The surface this nanobody covers is a stretch of helices on a ferritin-like diiron domain-containing protein. Exposed leucines and isoleucines lie beside a glutamine, with arginines and acidic residues nearby, so the binder meets both greasy and polar chemistry.

Target sequence: MGTDTLVGQLNEALGWELRAVNMYAHYAANIQGIHRLQLDPMFNEEATESLAHADVVRRAIVKLGGIPVTERNPHPIVHATDYKTMLERSLETESKAAEVYGEIMKLVEDVGDQEMYDAIEQIYLAELRSLENLRLILA

Starting nanobody: EVQLVESGGGLVQPGRSLTLSCAASGFALSTFVPGWYRQAPGKQRELVAAIRGSETGYADSVKGRFTISRDNAKNSIYLQMNSLRPEDTALYYCAAFKYGGILPLYWGQGTQVTVSS

Modelled complex:
């Protein structure tokens, strides 16, 4: 089991965070219509937050003796200009991230590094809050 | 304590006008992007008007009839609704998105507008 499994899952999360940076930056630039006024800033902040999360995860991987991935998760980013498609794809992405972080929480608990555990937990909770916010906007 | 409080709803006849108000407390509305949403029974919530700085936007269904405005001194936004139609009947919500953050996203409790003869 060991740290190799945890490093693998952290790299999965890192890949999704790097993909989220690209996706949110793309949506911020491309959103059209009335929702642009409110959602353009939201998408830009999601991109910034995803990059900050990627930094935390990357440093955790290095601390464990692993090599962080340099490529985003290869799952295609769907181009859109309408808010509804963008929010639905954002919800899919945040759901995947939350699943991966949920598994990481089980593994990182066993490491005995409380600082790492707390840092990753804060990301996981942020992903859950993003899911709730996206659902409220789509409702 | 952060609040958005809507007021001004009511029962009106078709063709008449109504002004909704949304007052913010606990934060400066000028640092947010506020908008008016509405939800009719059995329908999805829709954004009908938003204001960012001096830029305004409207849903096609209300263009030319509704006007959003902001008064930063009163920490409030308004929705002037003219030529009201029965299909404008809905619970109207004020919502504000903060620049530079997922949170906080603030919603009001809603004010009912009913357009009926």
């Amino acid at each position: 089991m060991g740290t190799d499994t945890l490093v693998g899952q952290l790299n999965e999360a890192l890949g999704w965070e790097l993909r989220a940076v690209n996706m949110y930056a793309h949506y911020a630039a491309n959103i059209q219509g009335i929702h642009r006024l409110q959602l353009d800033p939201m998408f830009n902040e999601e991109a910034t937050e995803s990059l900050a999360h990627a930094d935390v995860v990357r440093r955790a991987i290095v601390k464990l003796g692993g090599i962080p991935v340099t490529e985003r998760n290869p799952h295609p980013i769907v181009h859109a200009t309408d808010y509804k498609t963008m929010l639905e794809r954002s919800l899919e992405t945040e759901s995947k991230a939350a699943e991966v972080y949920g598994e990481i929480m089980k593994l990182v608990e066993d490491v005995g590094d409380q600082e790492m555990y707390d840092a990753i937990e804060q990301i996981y909770l942020a992903e859950l809050r993003s899911l709730e916010n996206l659902r409220l906007i789509l409702a | 304590e952060v609040q958005l409080v809507e007021s001004g709803g009511g029962l009106v006849q078709p063709g008449r006008s109504l002004t909704l108000s949304c007052a913010a407390s606990g934060f400066a509305l000028s640092t947010f992007v506020p908008g008016w949403y509405r939800q009719a029974p059995g329908k999805q919530r829709e954004l009908v008007a938003a204001i960012r700085g001096s830029e305004t936007g409207y849903a096609d269904s209300v263009k030319g009839r509704f006007t959003i405005s902001r008064d930063n001194a009163k920490n409030s936004i308004y929705l002037q609704m003219n030529s009201l139609r029965p299909e404008d009947t809905a619970l109207y919500y004020c919502a504000a998105f903060k620049y530079g953050g997922i949170l906080p996203l603030y919603w009001g409790q809603g004010t009912q507008v009913t357009v009926s003869s």

Residues are numbered sequentially along each chain, not by an antibody scheme. All structures here are predictions, and each outcome reflects a model's scoring of the interface rather than an experiment.

At the start, all three binding loops (CDR1, CDR2 and CDR3) reach the target. The framework joins in: its Tyr37 hydrogen-bonds to target Gln38, and its Leu47 rests against target Ile34, His35 and Gln38. Each round makes one or two swaps in the nanobody and compares the result with the baseline, the best design so far.

The first round pairs Phe97His with Ile102Ser in CDR3. Phe97 lies against target Gln38, Leu39 and Ile137, and Ile102 against target Glu46 and Asn133. The pair is predicted to be tolerated, with no gain, so the baseline stays. His97 now meets target Pro41 and Met42 and hydrogen-bonds to Glu45, while Ser102 only grazes the surface. New polar bonding may offset the lost hydrophobic contact.

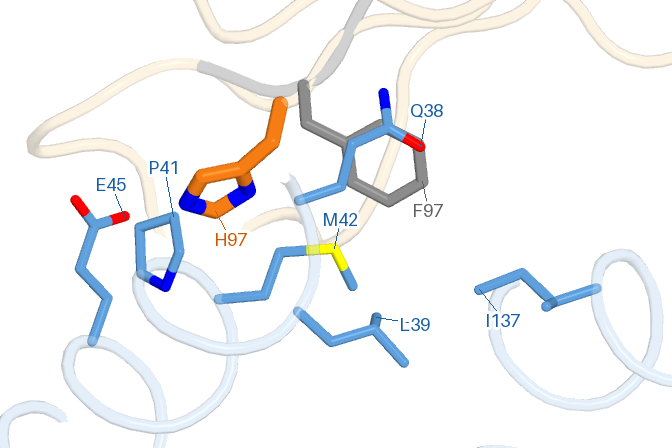
Phe97His, with the old side chain gray, the new one orange, and target residues including Gln38, Met42 and Glu45 blue. These views use one predicted model apiece and draw its polar contacts as dashes; only those that persist from model to model count as bonds in the text.

Round two combines Val33Lys in CDR1 with Phe97Ser. Both original residues touch target Gln38, and Val33 also hydrogen-bonds to it through the backbone. The result is computed to be strongly unfavorable, and the model cannot place the binder reliably. Losing the aromatic ring could be responsible, as could bringing a charge into a rather greasy area.

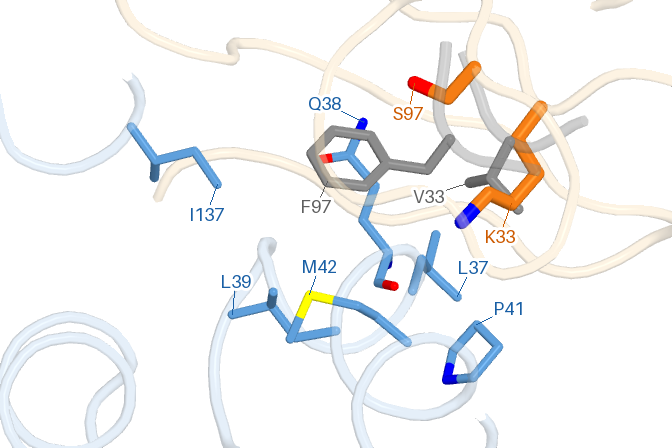
Val33Lys and Phe97Ser near target Leu37, Gln38, Leu39 and Ile137.

Next comes Ala95Ile, at the base of CDR3, where alanine just brushes target Gln38. By the score it is level with the baseline, and it is not kept. The isoleucine finds no steady partner and the binder shifts: its Val33 and Tyr37 lose their hydrogen bonds to target Gln38, while its Ile102 gains contact with target Ile137. An unchanged score can conceal a rearranged interface.

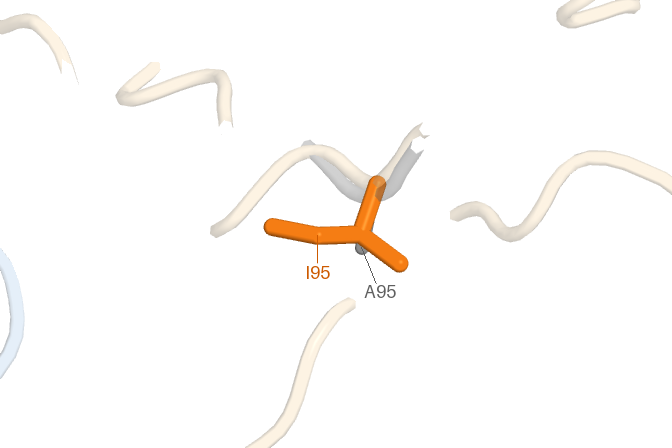
Ala95Ile, with the old binder laid onto the new pose and no target residue near enough to draw.

Round four makes Ile51Pro in CDR2, at a residue only lightly touching target Leu37. This is predicted to be severely damaging, and no dependable pose emerges. So slight a contact hardly explains it. Proline restricts the backbone and lacks an amide hydrogen, so it probably disturbs the strand leading into the loop.

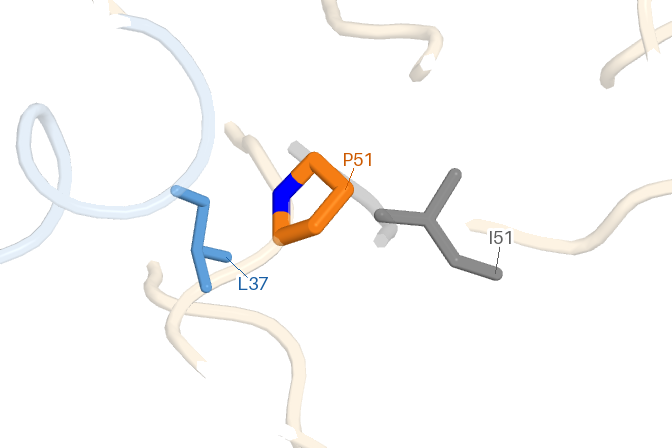
Ile51Pro beside target Leu37, with the variant laid onto the earlier pose.

In round five, Gly57Ser adds a small side chain to a CDR2 position that skims target Ile34 and Leu37. The variant is inferior by the score, and its placement is uncertain. The loop may rely on glycine's compactness or its unusual backbone freedom.

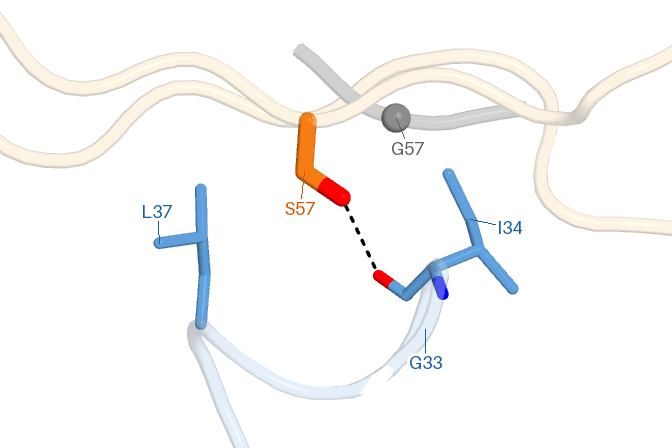
Gly57Ser with target Gly33, Ile34 and Leu37.

Round six changes CDR3 with Tyr99Met and Gly101Tyr. Tyr99 leans on target Pro41, and Gly101 sits at the edge of target Glu45. Together the swaps are computed to be unfavorable, leaving no trustworthy contacts to read. Removing one ring may cost packing, or adding another may restrict the loop.

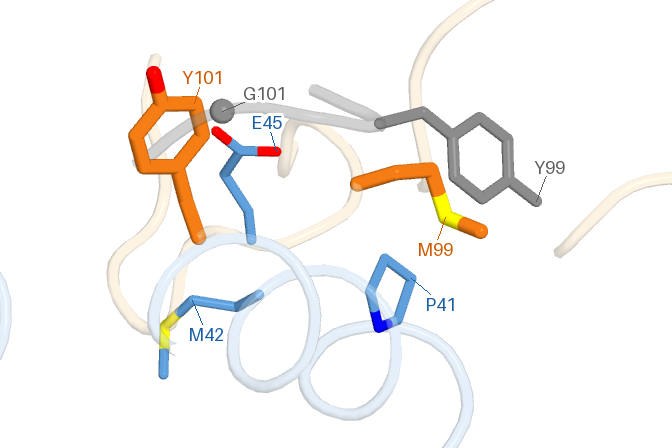
Tyr99Met and Gly101Tyr laid onto the earlier pose, near target Pro41, Met42 and Glu45.

Gly57Leu, in round seven, puts a hydrophobic side chain where glycine lightly meets target Ile34 and Leu37. By the score it is far inferior, and the model settles on no clear pose. Although leucine matches those neighbors chemically, it fares poorly, as polar serine does. That suggests a constraint on space or backbone shape.

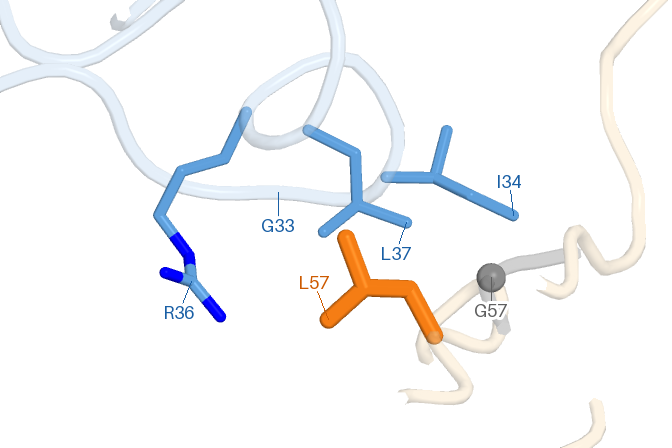
Gly57Leu with target Ile34, Arg36 and Leu37.

Round eight tries Leu105Phe, at a CDR3 residue resting on target Ile137. The swap is computed to be neutral and is not adopted. Phenylalanine rests on the same isoleucine, so either hydrophobic shape appears to serve.

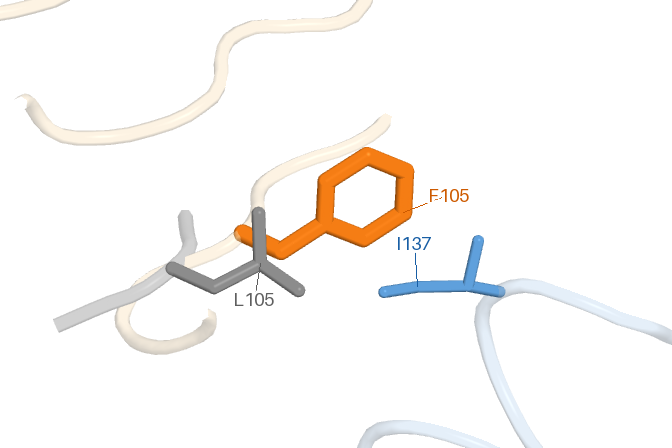
Leu105Phe beside target Ile137.

Round nine makes Phe97Leu, replacing the ring that contacts target Gln38, Leu39 and Ile137. Leucine is predicted to be tolerated, though the baseline keeps phenylalanine. Leu97 touches target Gln38 and Met42, while binder Arg52 picks up target Pro41 and binder Leu103 picks up target Met42. The redistributed packing seems to make up for what is lost.

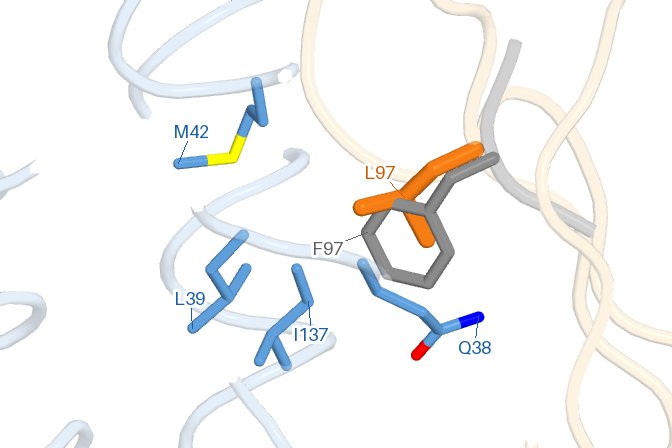
Phe97Leu among target Gln38, Leu39, Met42 and Ile137.

Round ten joins that same Phe97Leu to Arg52Trp in CDR2. Arg52 forms a salt bridge with target Asp40, lies against target Leu37 and hydrogen-bonds to its backbone, and sits near the like charge of target Arg36. The combination is predicted to be damaging and yields no reliable pose. Since Phe97Leu alone is neutral, the bulky tryptophan is the likelier cause, by itself or together with the leucine.

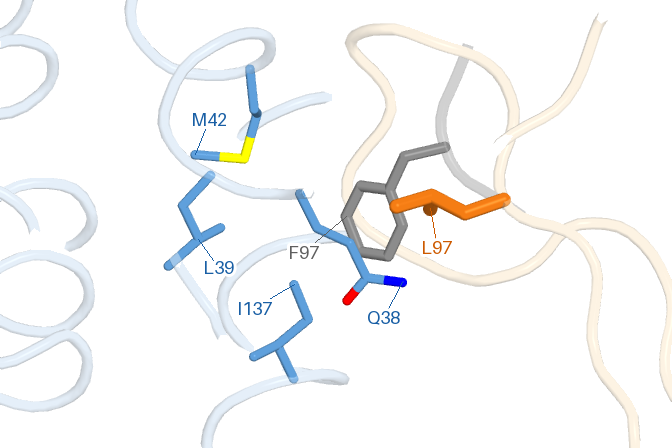
The Phe97Leu swap of this pair, with target Gln38, Leu39, Met42 and Ile137.

Val33Asn and Thr56Met follow in round eleven. Val33 has its packing and backbone hydrogen bond with target Gln38, while Thr56 in CDR2 scarcely reaches target Leu37. This design is inferior by the score, with no convincing placement. Both pairs that make position 33 polar fare poorly, hinting at a hydrophobic preference, but neither isolates it.

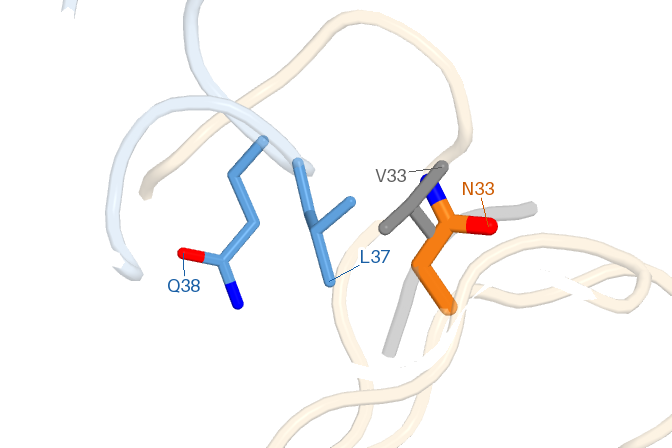
Val33Asn next to target Leu37 and Gln38.

Round twelve combines Gly57Phe, at the glycine skimming target Ile34 and Leu37, with Ile102Thr, at the isoleucine lying on target Glu46 and Asn133. The pair is computed to be highly unfavorable, and the pose is unresolved. The earlier swaps at position 57 cast suspicion on phenylalanine, although threonine may contribute.

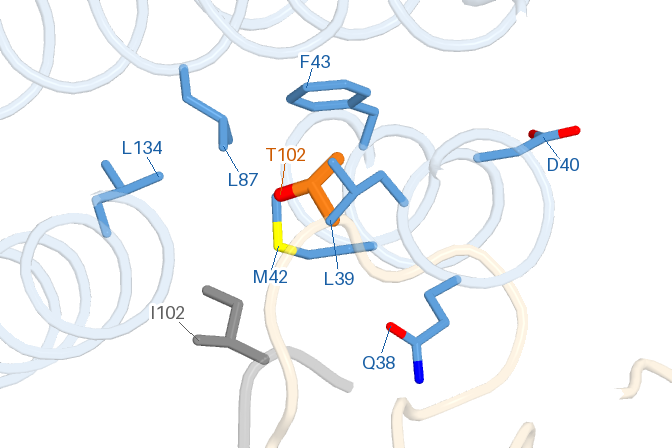
Ile102Thr laid onto the earlier pose, with target residues including Leu39, Met42 and Leu134.

Round thirteen brings Arg52Ser and Pro104Lys. Arg52 holds target Leu37 and Asp40 while lying close to Arg36, and Pro104 in CDR3 has no consistent target contact. The pair is predicted to be advantageous and becomes the baseline. Ser52 still touches target Leu37 but gives up the salt bridge, and Lys104 finds no steady partner. Elsewhere, binder Gln39 and Tyr99 gain hydrogen bonds to the target backbone at Ala139 and Gln38 respectively, while binder Phe97 leaves target Leu39. Relief of repulsion from target Arg36 may help, as may freeing CDR3 from proline, but the two effects cannot be separated.

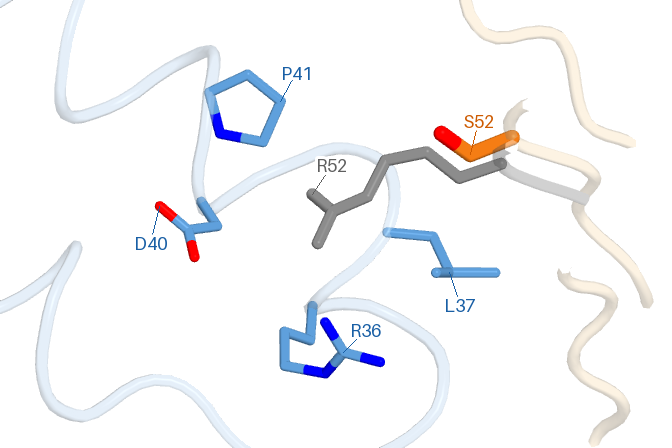
Arg52Ser with target Arg36, Leu37, Asp40 and Pro41.

On this baseline, round fourteen makes Gly35Val in CDR1, where glycine has marginal contact with target Gln38. The swap is computed to be unfavorable. Valine engages Gln38 no more closely, and the hydrogen bonds from binder Val33 to target Gln38 and from binder Gln39 to target Ala139 disappear. The branched side chain may nudge its neighbors out of position.

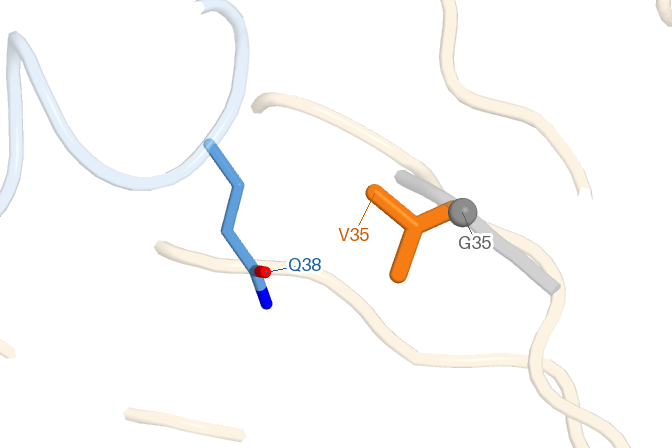
Gly35Val beside target Gln38.

Round fifteen pairs Ala59Ser in CDR2 with Leu103Tyr in CDR3. Ala59 brushes target Ile34, and Leu103 now sits on target Met42. By the score, the variant is inferior. Ser59 remains peripheral and Tyr103 adds contact with target Asn133, but binder Arg45 loses contacts with target Leu136 and Ala139, and binder Trp107 leaves target Ile137. A local gain may be costing contact along the framework.

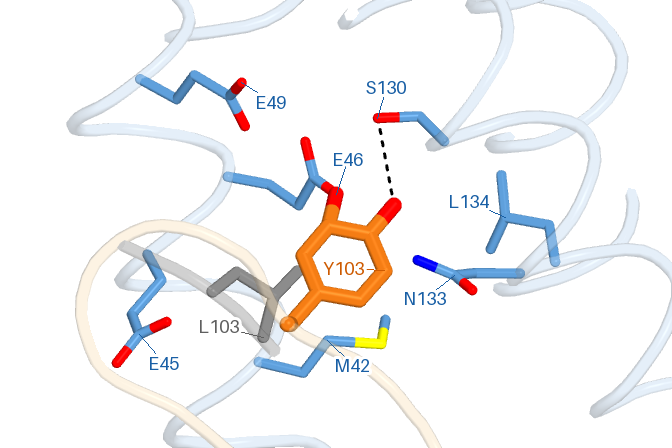
Leu103Tyr with target residues including Met42, Glu46 and Asn133.

In round sixteen, Gly100Asp replaces a CDR3 glycine whose backbone hydrogen-bonds to target Glu45. The result is superior by the score and is carried forward as the baseline. Asp100 itself hardly touches Glu45, but binder Tyr99 gains a hydrogen bond to target Glu46, and binder Val33 and Ala50 settle against target Leu37 and Ile34 respectively. Hydrogen bonds from binder Val33, Gln39 and Arg45 are lost. An acid is an unlikely partner for glutamate, so the benefit is probably indirect, perhaps through loop shape.

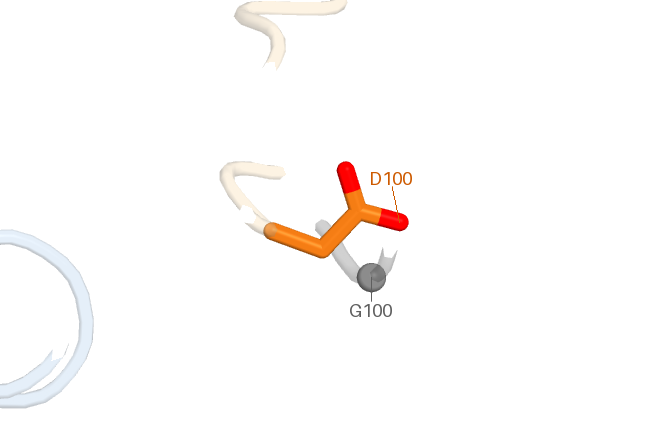
Gly100Asp, with the old binder laid onto the new pose and no target residue within drawing range.

Round seventeen makes Asp100Ser, removing the charge that grazes target Glu45. The change is computed to be neutral, so aspartate stays. Serine touches Glu45 just as lightly, and the backbone of binder Gly101 gains a hydrogen bond to it. The charge appears dispensable, which fits the idea that replacing flexible glycine is what matters here.

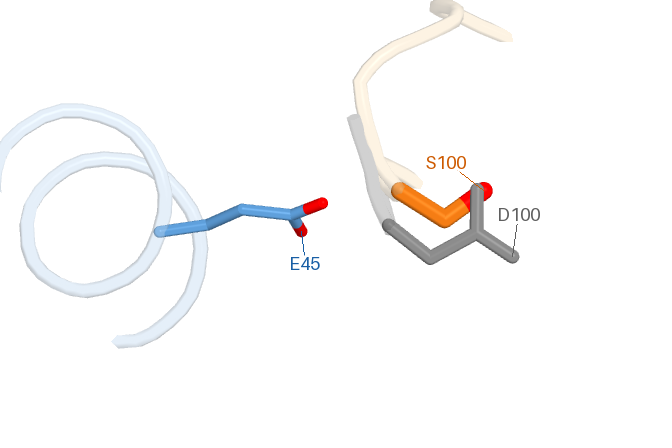
Asp100Ser near target Glu45.

Round eighteen combines Ala50Val and Gly57Val in CDR2. Ala50 rests on target Ile34, while Gly57 still skims target Ile34 and Leu37. The swaps are predicted to be damaging and are dropped. Both valines lie against both target residues, so the contacts alone do not explain the decline. Crowding or backbone strain at position 57 would fit every replacement tried there, though Ala50Val may share the blame.

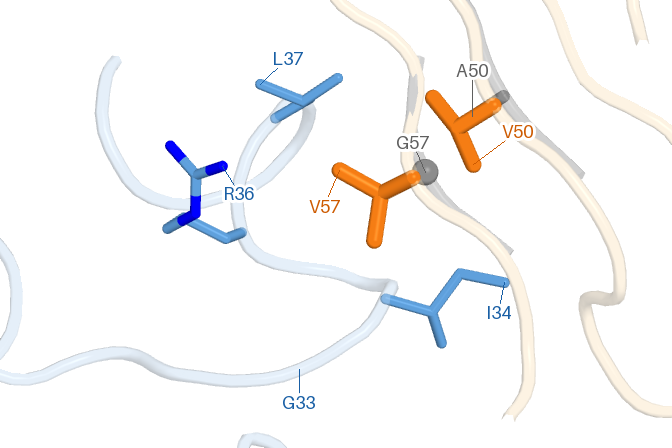
Ala50Val and Gly57Val with target Ile34, Arg36 and Leu37.

The best design overall carries Arg52Ser, Gly100Asp and Pro104Lys. It is far superior to the starting nanobody by the score, and its interface is predicted with moderate confidence.

Final nanobody: EVQLVESGGGLVQPGRSLTLSCAASGFALSTFVPGWYRQAPGKQRELVAAISGSETGYADSVKGRFTISRDNAKNSIYLQMNSLRPEDTALYYCAAFKYDGILKLYWGQGTQVTVSS

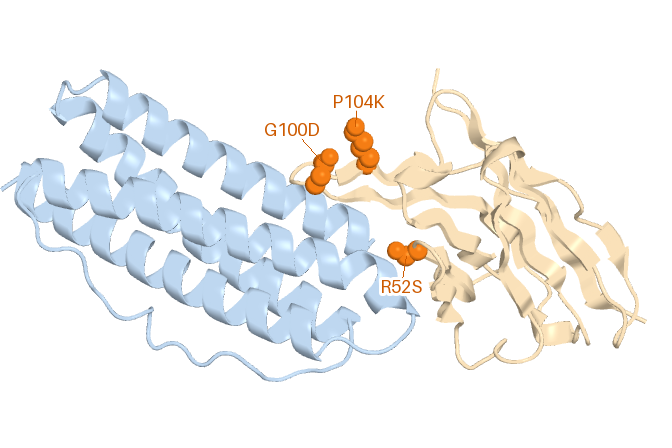
The whole final complex, with the target pale blue, the binder pale orange and the side chains that differ from the start as orange spheres.

Against this target, the predictions favor compact, mostly hydrophobic coverage of Ile34, His35 and Leu37, supplied by binder Val33, Leu47, Ala50 and Ser52. Polar anchors flank that patch: binder Tyr37 hydrogen-bonds to target Gln38, and binder Glu55 forms a salt bridge with target Arg36.

In CDR3, the modelled interface rests on larger side chains. Phe97 covers target Gln38 and Ile137, with leucine an acceptable substitute. Tyr99 lies across target Met42, Glu45 and Glu46 and hydrogen-bonds to the last, and Leu103 meets target Asn133, Leu136 and Ile137. The predictions also favor serine at binder position 52 together with lysine at 104, and a small polar residue in place of glycine at 100.

They argue for keeping binder Gly35 and Gly57, and against proline at 51. Less certainly, since these swaps come in pairs, they disfavor tryptophan at 52, polar residues at 33 and serine at 97. Extra contact is not enough by itself, and the favored designs appear to be those whose loops can sit comfortably on the helices.